The binder covers a largely helical surface of phosphopyruvate hydratase from Pentapetalae, where a nonpolar patch lies between a loop with exposed backbone and a rim of charged side chains. The target sequence shown may be just one domain of the enzyme. All structures and outcomes here are model predictions, and none comes from an experiment.

Target: MSVQEYLDKHLLSRRIEDAVNAAVRAKTSDPVLFISNHMRKAVPSVITKVKARQILDSRGIPTVEVDLHTNKGLFRASAPSGASSGMYEAIELRDGEKGTYLGNSVNRAVKNINEKISVALVGMDPTLQSQIDQVMIDLDKTENKSELGANAILAVSIAACKAGAAEKEASILPQ

Starting minibinder: DEEDYSNPAIALLINAQRKGEFIAEDESLGEEEKKARRQKAFDIMMEIAKAYLDKGRITEKDYKELRKSFKEIFKIQ

The predicted pose of the binder on its target:
């Protein structure tokens, strides 16, 4: 790809010109920071990666933690442990191996997030909470969220909600 | 008006296009790994599109057009 083709594909010259003009009009004392923020704000947010790991909750029980990455930030959430067990509307996915770390390992839920949910959500707009949730529900295909795991879906849903809320708050500001 | 993007088939197409671009532009991946990731993305997008079809959110025509587009985007066959 030529230099000119690269510039044209990304509208880079125009985007830089717009940011510089805005900084000049604002007469900011820190134009580099202003330009950086201006250009960042003009770019739509998009989910770039979803990664999960096992953590321990306050009782030492394995819990799913999710980092949802966008081009604009990192949004972390975990599924509340114990609360789902006490209400049993959906099945928390546990590896089921007796004698493993505390017997309540969530390794399969973590794997489902890293291998399936991440692929499904990359490229989506984090402000579209209902679409994100529906994609995960459709991918799971069960009424009780037993294939991917209710804890997996919940943790990702909360992280996406944080990313979407952050994007909506940024877009409310005057340009 | 602000729901121009709300067409379910168009939303899936844009999602697939972005996935294809992310894979293509990832300079940390060799071509063999890119091919594996494109196949995985294709399989997942087809699974989602099938779910949309089964629930009546897209038509059979939409599904067939999406499948064709996904093959092009992810360089399948």
């Amino acid at each position: 790809m030529s230099v000119q083709e690269y510039l044209d594909k990304h509208l880079l010259s125009r985007r830089i010109e717009d940011a510089v003009n805005a900084a000049v009009r604002a007469k900011t004392s820190d134009p580099v920071l202003f330009i950086s923020n201006h250009m960042r704000k003009a770019v739509p947010s998009v989910i770039t990666k979803v990664k999960a790991r096992q953590i321990l909750d306050s009782r030492g029980i394995p819990t799913v933690e999710v980092d949802l990455h966008t081009n604009k930030g990192l949004f972390r959430a975990s599924a509340p442990s114990g609360a789902s067990s006490g209400m049993y509307e959906a099945i928390e996915l546990r590896d089921g191996e007796k004698g493993t770390y505390l017997g309540n390992s969530v390794n399969r839920a973590v794997k489902n997030i890293n291998e399936k949910i991440s692929v499904a959500l990359v490229g989506m707009d984090p402000t579209l909470q209902s679409q994100i949730d529906q994609v995960m529900i459709d991918l799971d295909k069960t009424e009780n969220k037993s294939e991917l795991g209710a804890n997996a879906i919940l943790a990702v849903s909360i992280a996406a909600c944080k990313a979407g809320a952050a994007e909506k708050e940024a877009s409310i500001l005057p340009q | 008006d602000e729901e121009d993007y709300s067409n379910p088939a168009i939303a899936l197409l844009i999602n697939a296009q972005r996935k294809g671009e992310f894979i293509a532009e990832d300079e940390s991946l060799g071509e063999e790994e890119k091919k594996a990731r494109r196949q995985k993305a294709f399989d997942i997008m087809m699974e989602i599109a099938k779910a949309y079809l089964d629930k009546g959110r897209i038509t059979e025509k939409d599904y067939k057009e999406l499948r064709k587009s996904f093959k092009e985007i992810f360089k399948i066959q």

Mutations are always in the binder. Each variant is compared with its parent, the best design up to that point.

## Variant 1: Lys19→Ile

The predicted effect of Lys19→Ile is strongly negative. In the parent, this helix 1 lysine lies against target Val119, Ala120 and Val122 and hydrogen-bonds to their backbone. An isoleucine side chain cannot donate those bonds, which may be why the variant has no reliable placement on the target.

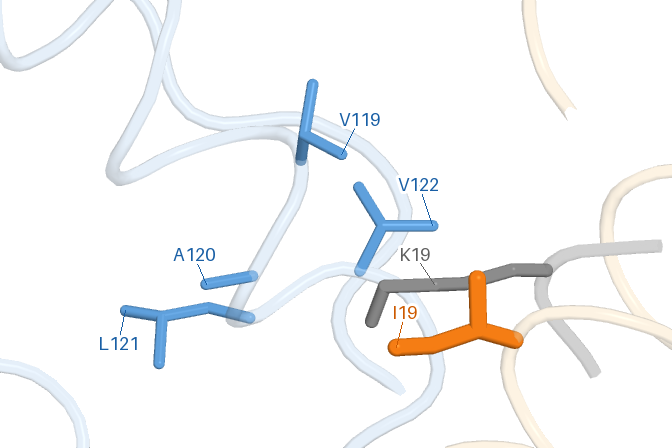
Lys19→Ile beside target Val119, Ala120 and Val122, with the old side chain gray, the new one orange and target residues blue. Throughout, dashed lines are the polar contacts of just the one model drawn; only those that persist from model to model count as bonds in the text.

## Variant 2: Ile44→Lys

Ile44→Lys has a large negative predicted effect. From helix 2, the isoleucine covers target Lys116, Val119 and Ala120, whereas the variant finds no convincing binding mode. The mutation probably buries a charge on nonpolar surface, next to a target lysine that repels it.

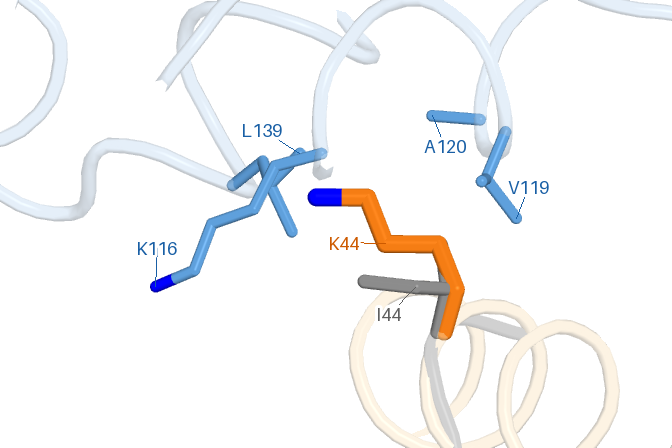
Ile44→Lys overlaid on the parent's pose, near target Lys116, Val119 and Ala120.

## Variant 3: Asn15→Phe

For Asn15→Phe, the predicted effect is negative. The helix 1 asparagine only grazes the target, while phenylalanine rests on target Met124 and Val135. Binder Glu47 gains a salt bridge to target Lys116, but binder Arg18 and Arg57 lose their packing on target Gly123 and Gln134, respectively. The ring may win its contacts by shifting the rest of the interface.

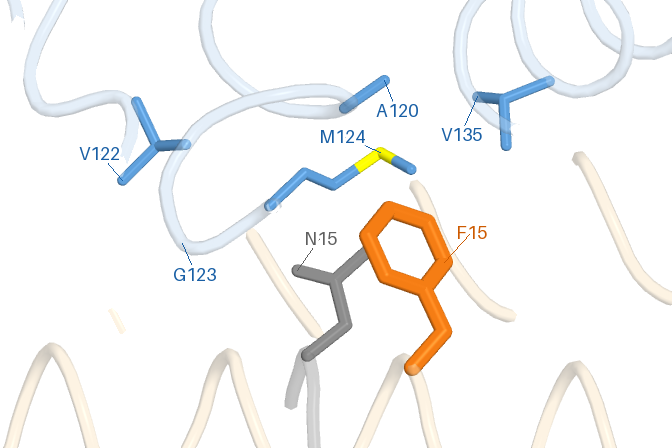
Asn15→Phe among target Ala120, Gly123, Met124 and Val135.

## Variant 4: Lys19→Met

Lys19→Met is predicted to have a strongly negative effect, and the binder can no longer be placed with confidence. Methionine is long and flexible like lysine but lacks the amino group that bonds to the target backbone. Together with the isoleucine result, this suggests that nonpolar contact alone is not enough here.

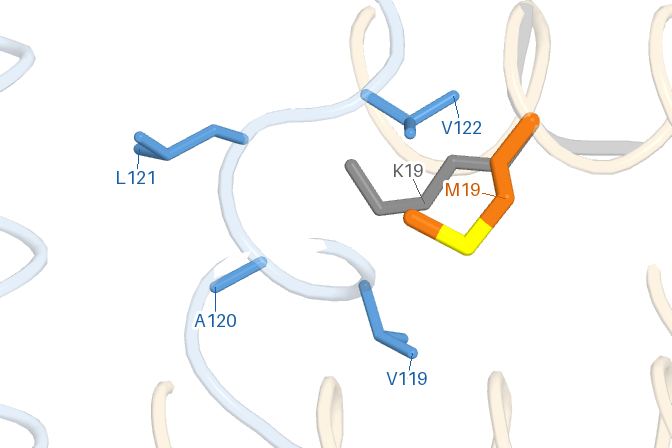
Lys19→Met next to target Val119 through Val122.

## Variant 5: Arg57→Glu

The predicted effect of Arg57→Glu is neutral, so the parent stays. This loop arginine touches target Gln134 and pairs with target Asp138. Glutamate makes no lasting contact, and binder Glu47 also stops packing against target Lys141. The arginine's salt bridge seems dispensable, as solvent-exposed ones often are.

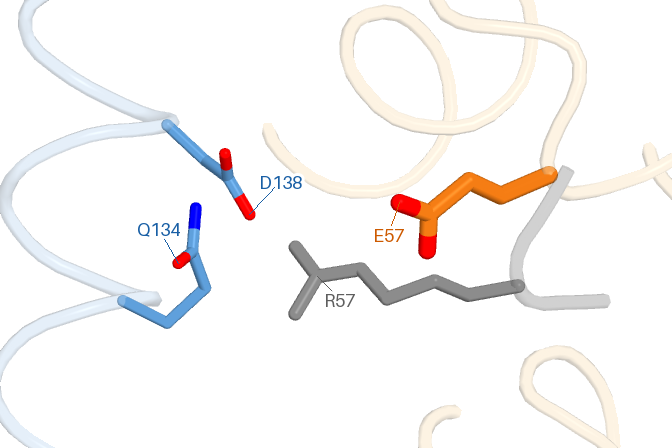
Arg57→Glu with target Gln134 and Asp138.

## Variant 6: Ala51→Arg

Ala51→Arg makes little predicted difference and is not kept. The helix 2 alanine sits against target Asp138, and arginine keeps that contact while reaching target Lys141. No salt bridge forms, so the added charge apparently goes unused.

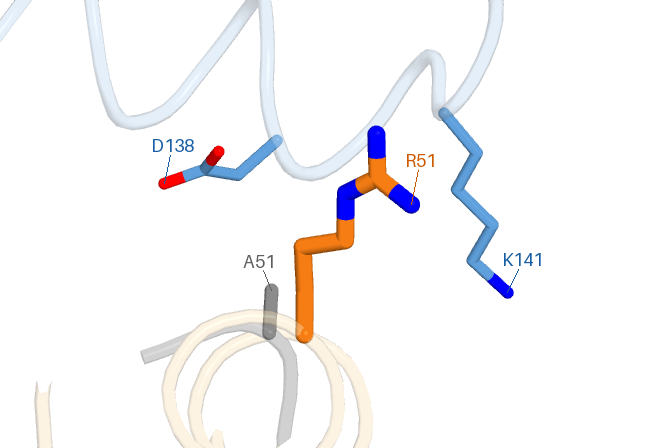
Ala51→Arg facing target Asp138 and Lys141.

## Variant 7: Arg18→Tyr

With Arg18→Tyr, the predicted effect is negative. Either side chain reaches from helix 1 to target Gly123, although binder Arg57 loses touch with target Gln134. That contact also disappears with the neutral Arg57→Glu, so the contacts do not explain the result.

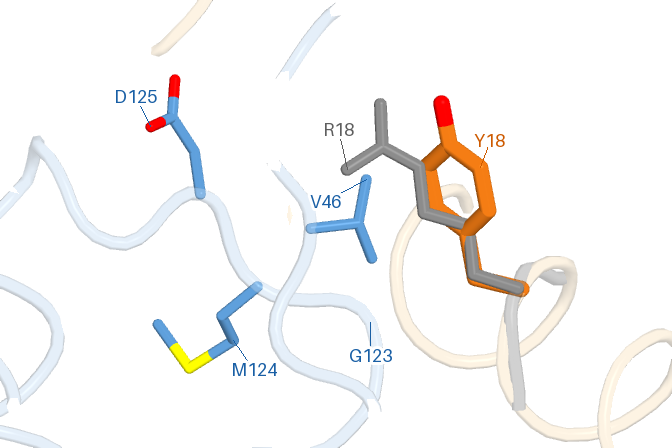
Arg18→Tyr near target Val46, Gly123, Met124 and Asp125.

## Variant 8: Ile48→Leu

Ile48→Leu has a positive predicted effect, and the variant becomes the parent. Isoleucine at this helix 2 position contacts target Ala120 and Val135, while leucine meets target Val135, Asp138 and Leu139. Elsewhere, binder Tyr5 reaches target Gln131, binder Glu47 pairs with target Lys116, and binder Ala51 meets target Lys141, though binder Arg18 no longer packs against target Gly123. Moving the side chain's branch outward probably lets the helix seat better without changing its nonpolar character.

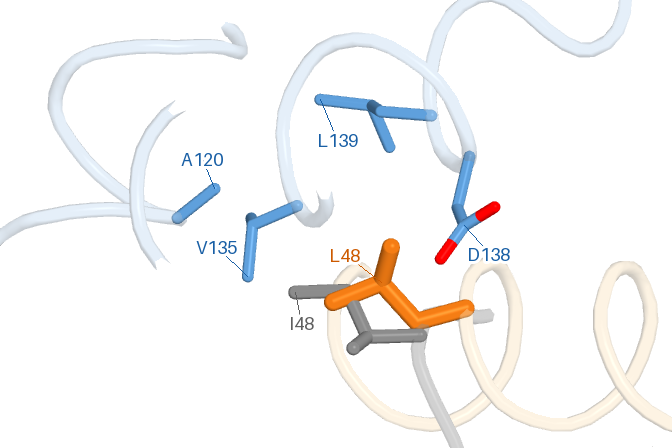
Ile48→Leu amid target Ala120, Val135, Asp138 and Leu139.

## Variant 9: Tyr5→Gln/Lys40→Trp

The combined predicted effect of Tyr5→Gln/Lys40→Trp is negative. The loop tyrosine lies on target Leu128 and Gln131, contacts that glutamine gives up. In helix 2, tryptophan keeps the lysine's contact with target Val119 and adds packing and a backbone hydrogen bond at target Glu115. Binder Arg18 also settles back against target Gly123. Losing the tyrosine may outweigh these gains, but neither mutation is tested alone.

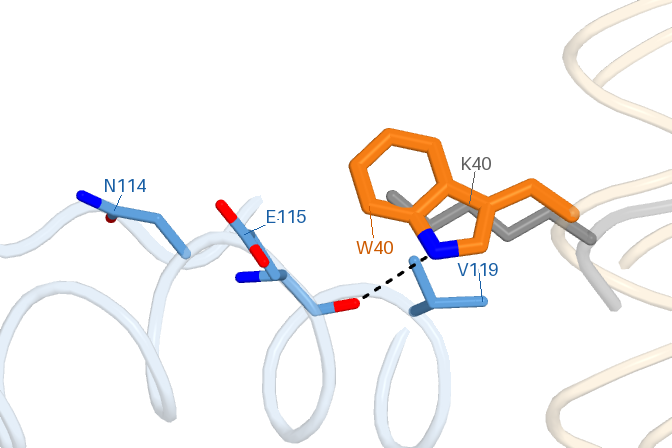
Lys40→Trp beside target Asn114, Glu115 and Val119.

## Variant 10: Arg18→Trp/Glu27→Tyr

Arg18→Trp/Glu27→Tyr comes out negative in the prediction. Tryptophan spreads over target Val46, Gly123, Met124 and Asp125 but loses the arginine's hydrogen bond to the Gly123 backbone. The loop mutation trades a salt bridge with target Lys9 for contact with target Tyr6 and a hydrogen bond to target His10. Either lost interaction could matter, and broader contact evidently does not guarantee improvement.

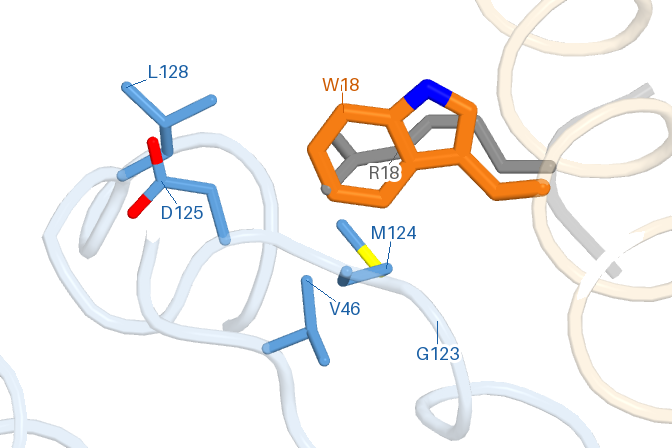
Arg18→Trp with target Val46, Gly123, Met124 and Asp125.

## Variant 11: Phe22→Leu/Arg38→Phe

The predicted effect of Phe22→Leu/Arg38→Phe is positive, and both mutations are carried forward. In helix 1, leucine retains the phenylalanine's contact with target Val122 but not with target Thr48. Position 38, in helix 2, has no persistent target contact before or after. Binder Tyr5 and Ala51 release target Leu128 and Lys141, respectively. These changes do not account for the gain, and neither mutation can be credited separately.

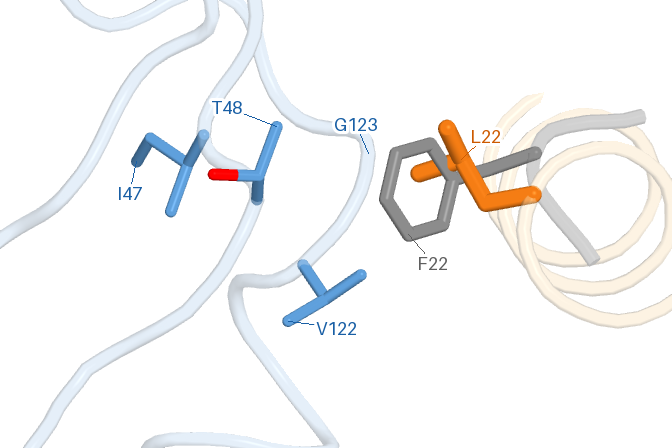
Phe22→Leu near target Thr48 and Val122.

## Variant 12: Arg18→Lys/Leu48→Tyr

Arg18→Lys/Leu48→Tyr has a strongly negative predicted effect. In the parent, the arginine touches target Gly123 and the leucine fits against target Val135, Asp138 and Leu139. The variant yields no dependable complex. A bulky, more polar tyrosine plausibly overfills the leucine's site, though the lysine may contribute.

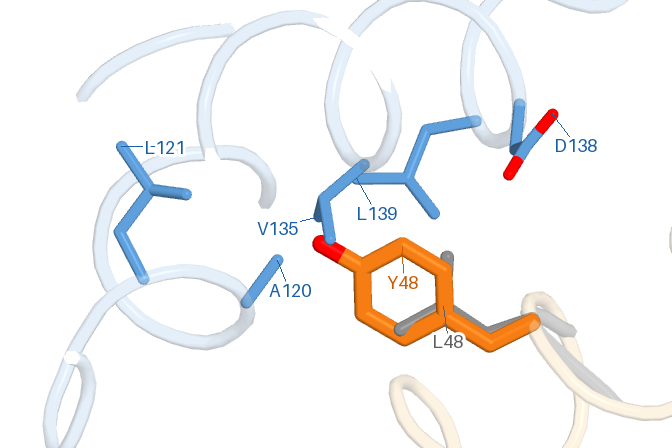
Leu48→Tyr superimposed on the parent's pose, with target Ala120, Val135, Asp138 and Leu139.

## Variant 13: Tyr52→Lys

For Tyr52→Lys, the predicted effect is positive, giving a new parent. The helix 2 tyrosine simply leans on target Asp138, whereas lysine forms a salt bridge with it, and binder Arg57 gives up its own bridge to that residue. The helix may be a better place than the loop from which to match this negative charge.

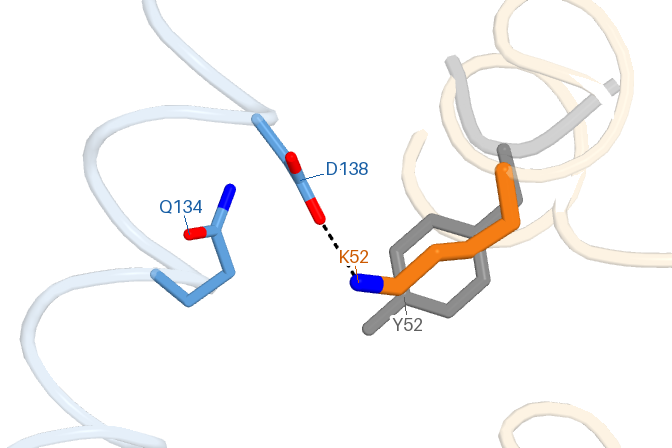
Tyr52→Lys opposite target Gln134 and Asp138.

## Variant 14: Arg18→Asn

Arg18→Asn is predicted to be neutral and is not adopted. Asparagine keeps the contact with target Gly123 and hydrogen-bonds to its backbone, while binder Asn15 gains a bond to the backbone of target Ala120. This target loop seems to accept polar side chains of different lengths more readily than aromatic ones.

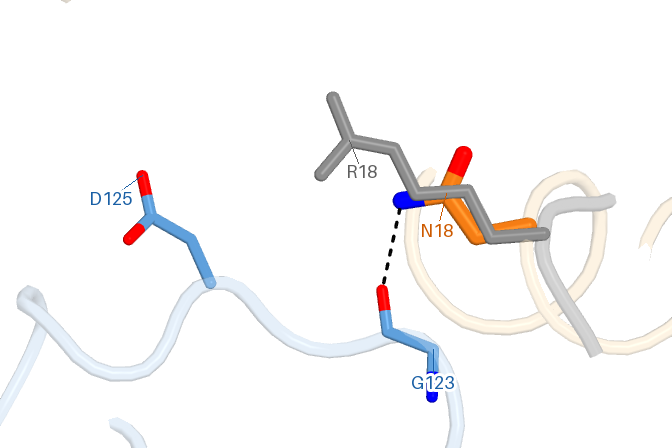
Arg18→Asn alongside target Gly123 and Asp125.

## Variant 15: Arg37→Lys

Arg37→Lys has no appreciable predicted effect, and the parent is retained. Neither residue at this helix 2 position holds a target contact, and the charge is conserved, which probably explains the tolerance.

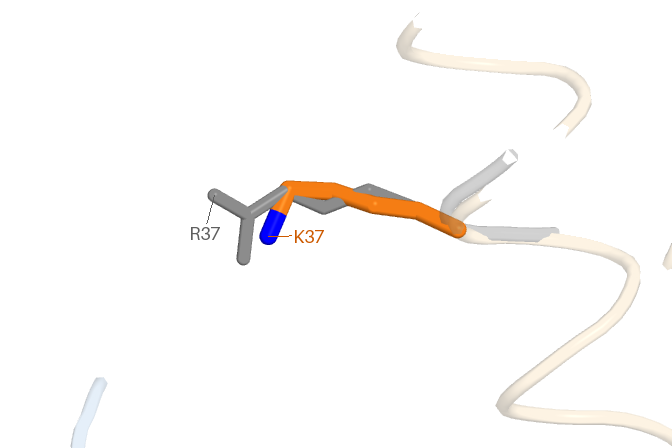
Arg37→Lys, with no target residue near enough to show.

## Variant 16: Lys55→Ser

The prediction is essentially unchanged by Lys55→Ser, which is not kept. Serine loses the salt bridge from helix 2 to target Asp138 and adds no contact. Binder Lys52 still pairs with that aspartate, likely making another partner redundant.

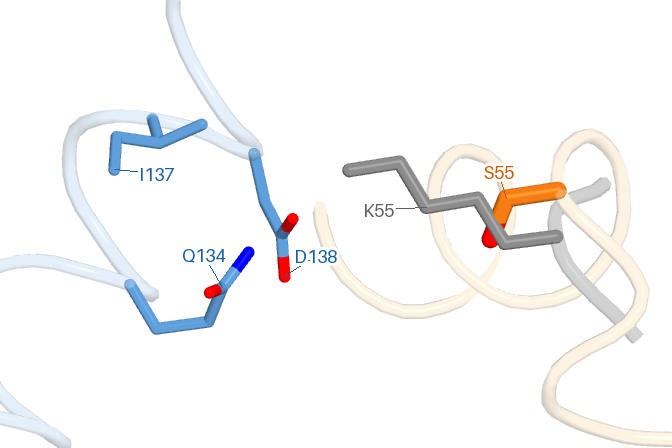
Lys55→Ser near target Gln134, Ile137 and Asp138.

## Variant 17: Lys19→Arg/Glu47→Arg

The predicted effect of Lys19→Arg/Glu47→Arg is strongly negative, leaving the binder's position uncertain. In the parent, the lysine bonds to the target backbone, while the helix 2 glutamate touches target Leu139 and pairs with target Lys141. Arginine's broad, flat tip may not fit the backbone site, and the charge reversal could repel target Lys141. Either or both could be responsible.

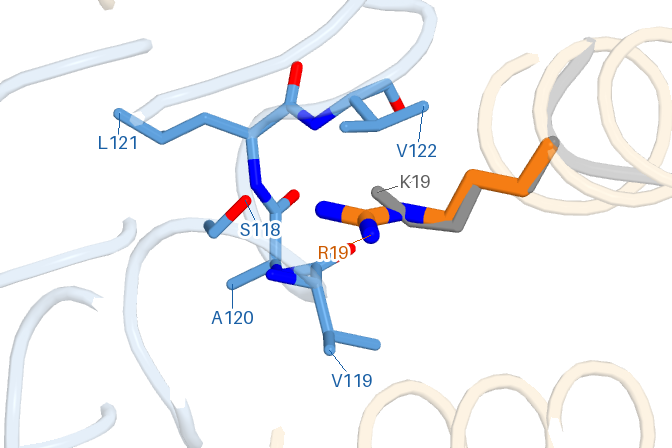
Lys19→Arg overlaid on the parent's pose, beside target Ser118 through Val122.

## The resulting design

The best design is variant 13, which carries Phe22→Leu/Arg38→Phe/Ile48→Leu/Tyr52→Lys. Relative to the start, the predicted effect is strongly positive, and the interface is modelled with confidence.

Final sequence: DEEDYSNPAIALLINAQRKGELIAEDESLGEEEKKARFQKAFDIMMELAKAKLDKGRITEKDYKELRKSFKEIFKIQ

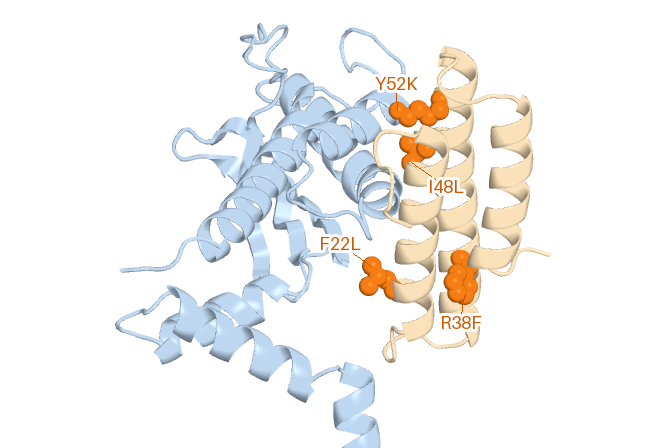
The whole final complex, with the target pale blue, the binder pale orange and side chains that differ from the start as orange spheres.

## What this target wants

The predictions favor lysine at binder position 19, donating hydrogen bonds to the backbone of target Val119, Ala120 and Val122. They also favor aliphatic side chains on the nonpolar patch: isoleucine at binder position 44 against target Val119 and Ala120, and leucine at 48 against target Val135 and Leu139. At the rim, lysine at binder position 52 suits target Asp138. Binder Tyr5, Leu22, Phe38 and Glu47 belong to the best design, but the evidence for each comes only from paired mutations.

Binder positions 37, 51, 55 and 57 tolerate the substitutions tried, and position 18 takes arginine or asparagine. The predictions disfavor nonpolar replacements at 19, a positive charge at 44, and aromatic rings at 15, 18 and possibly 48.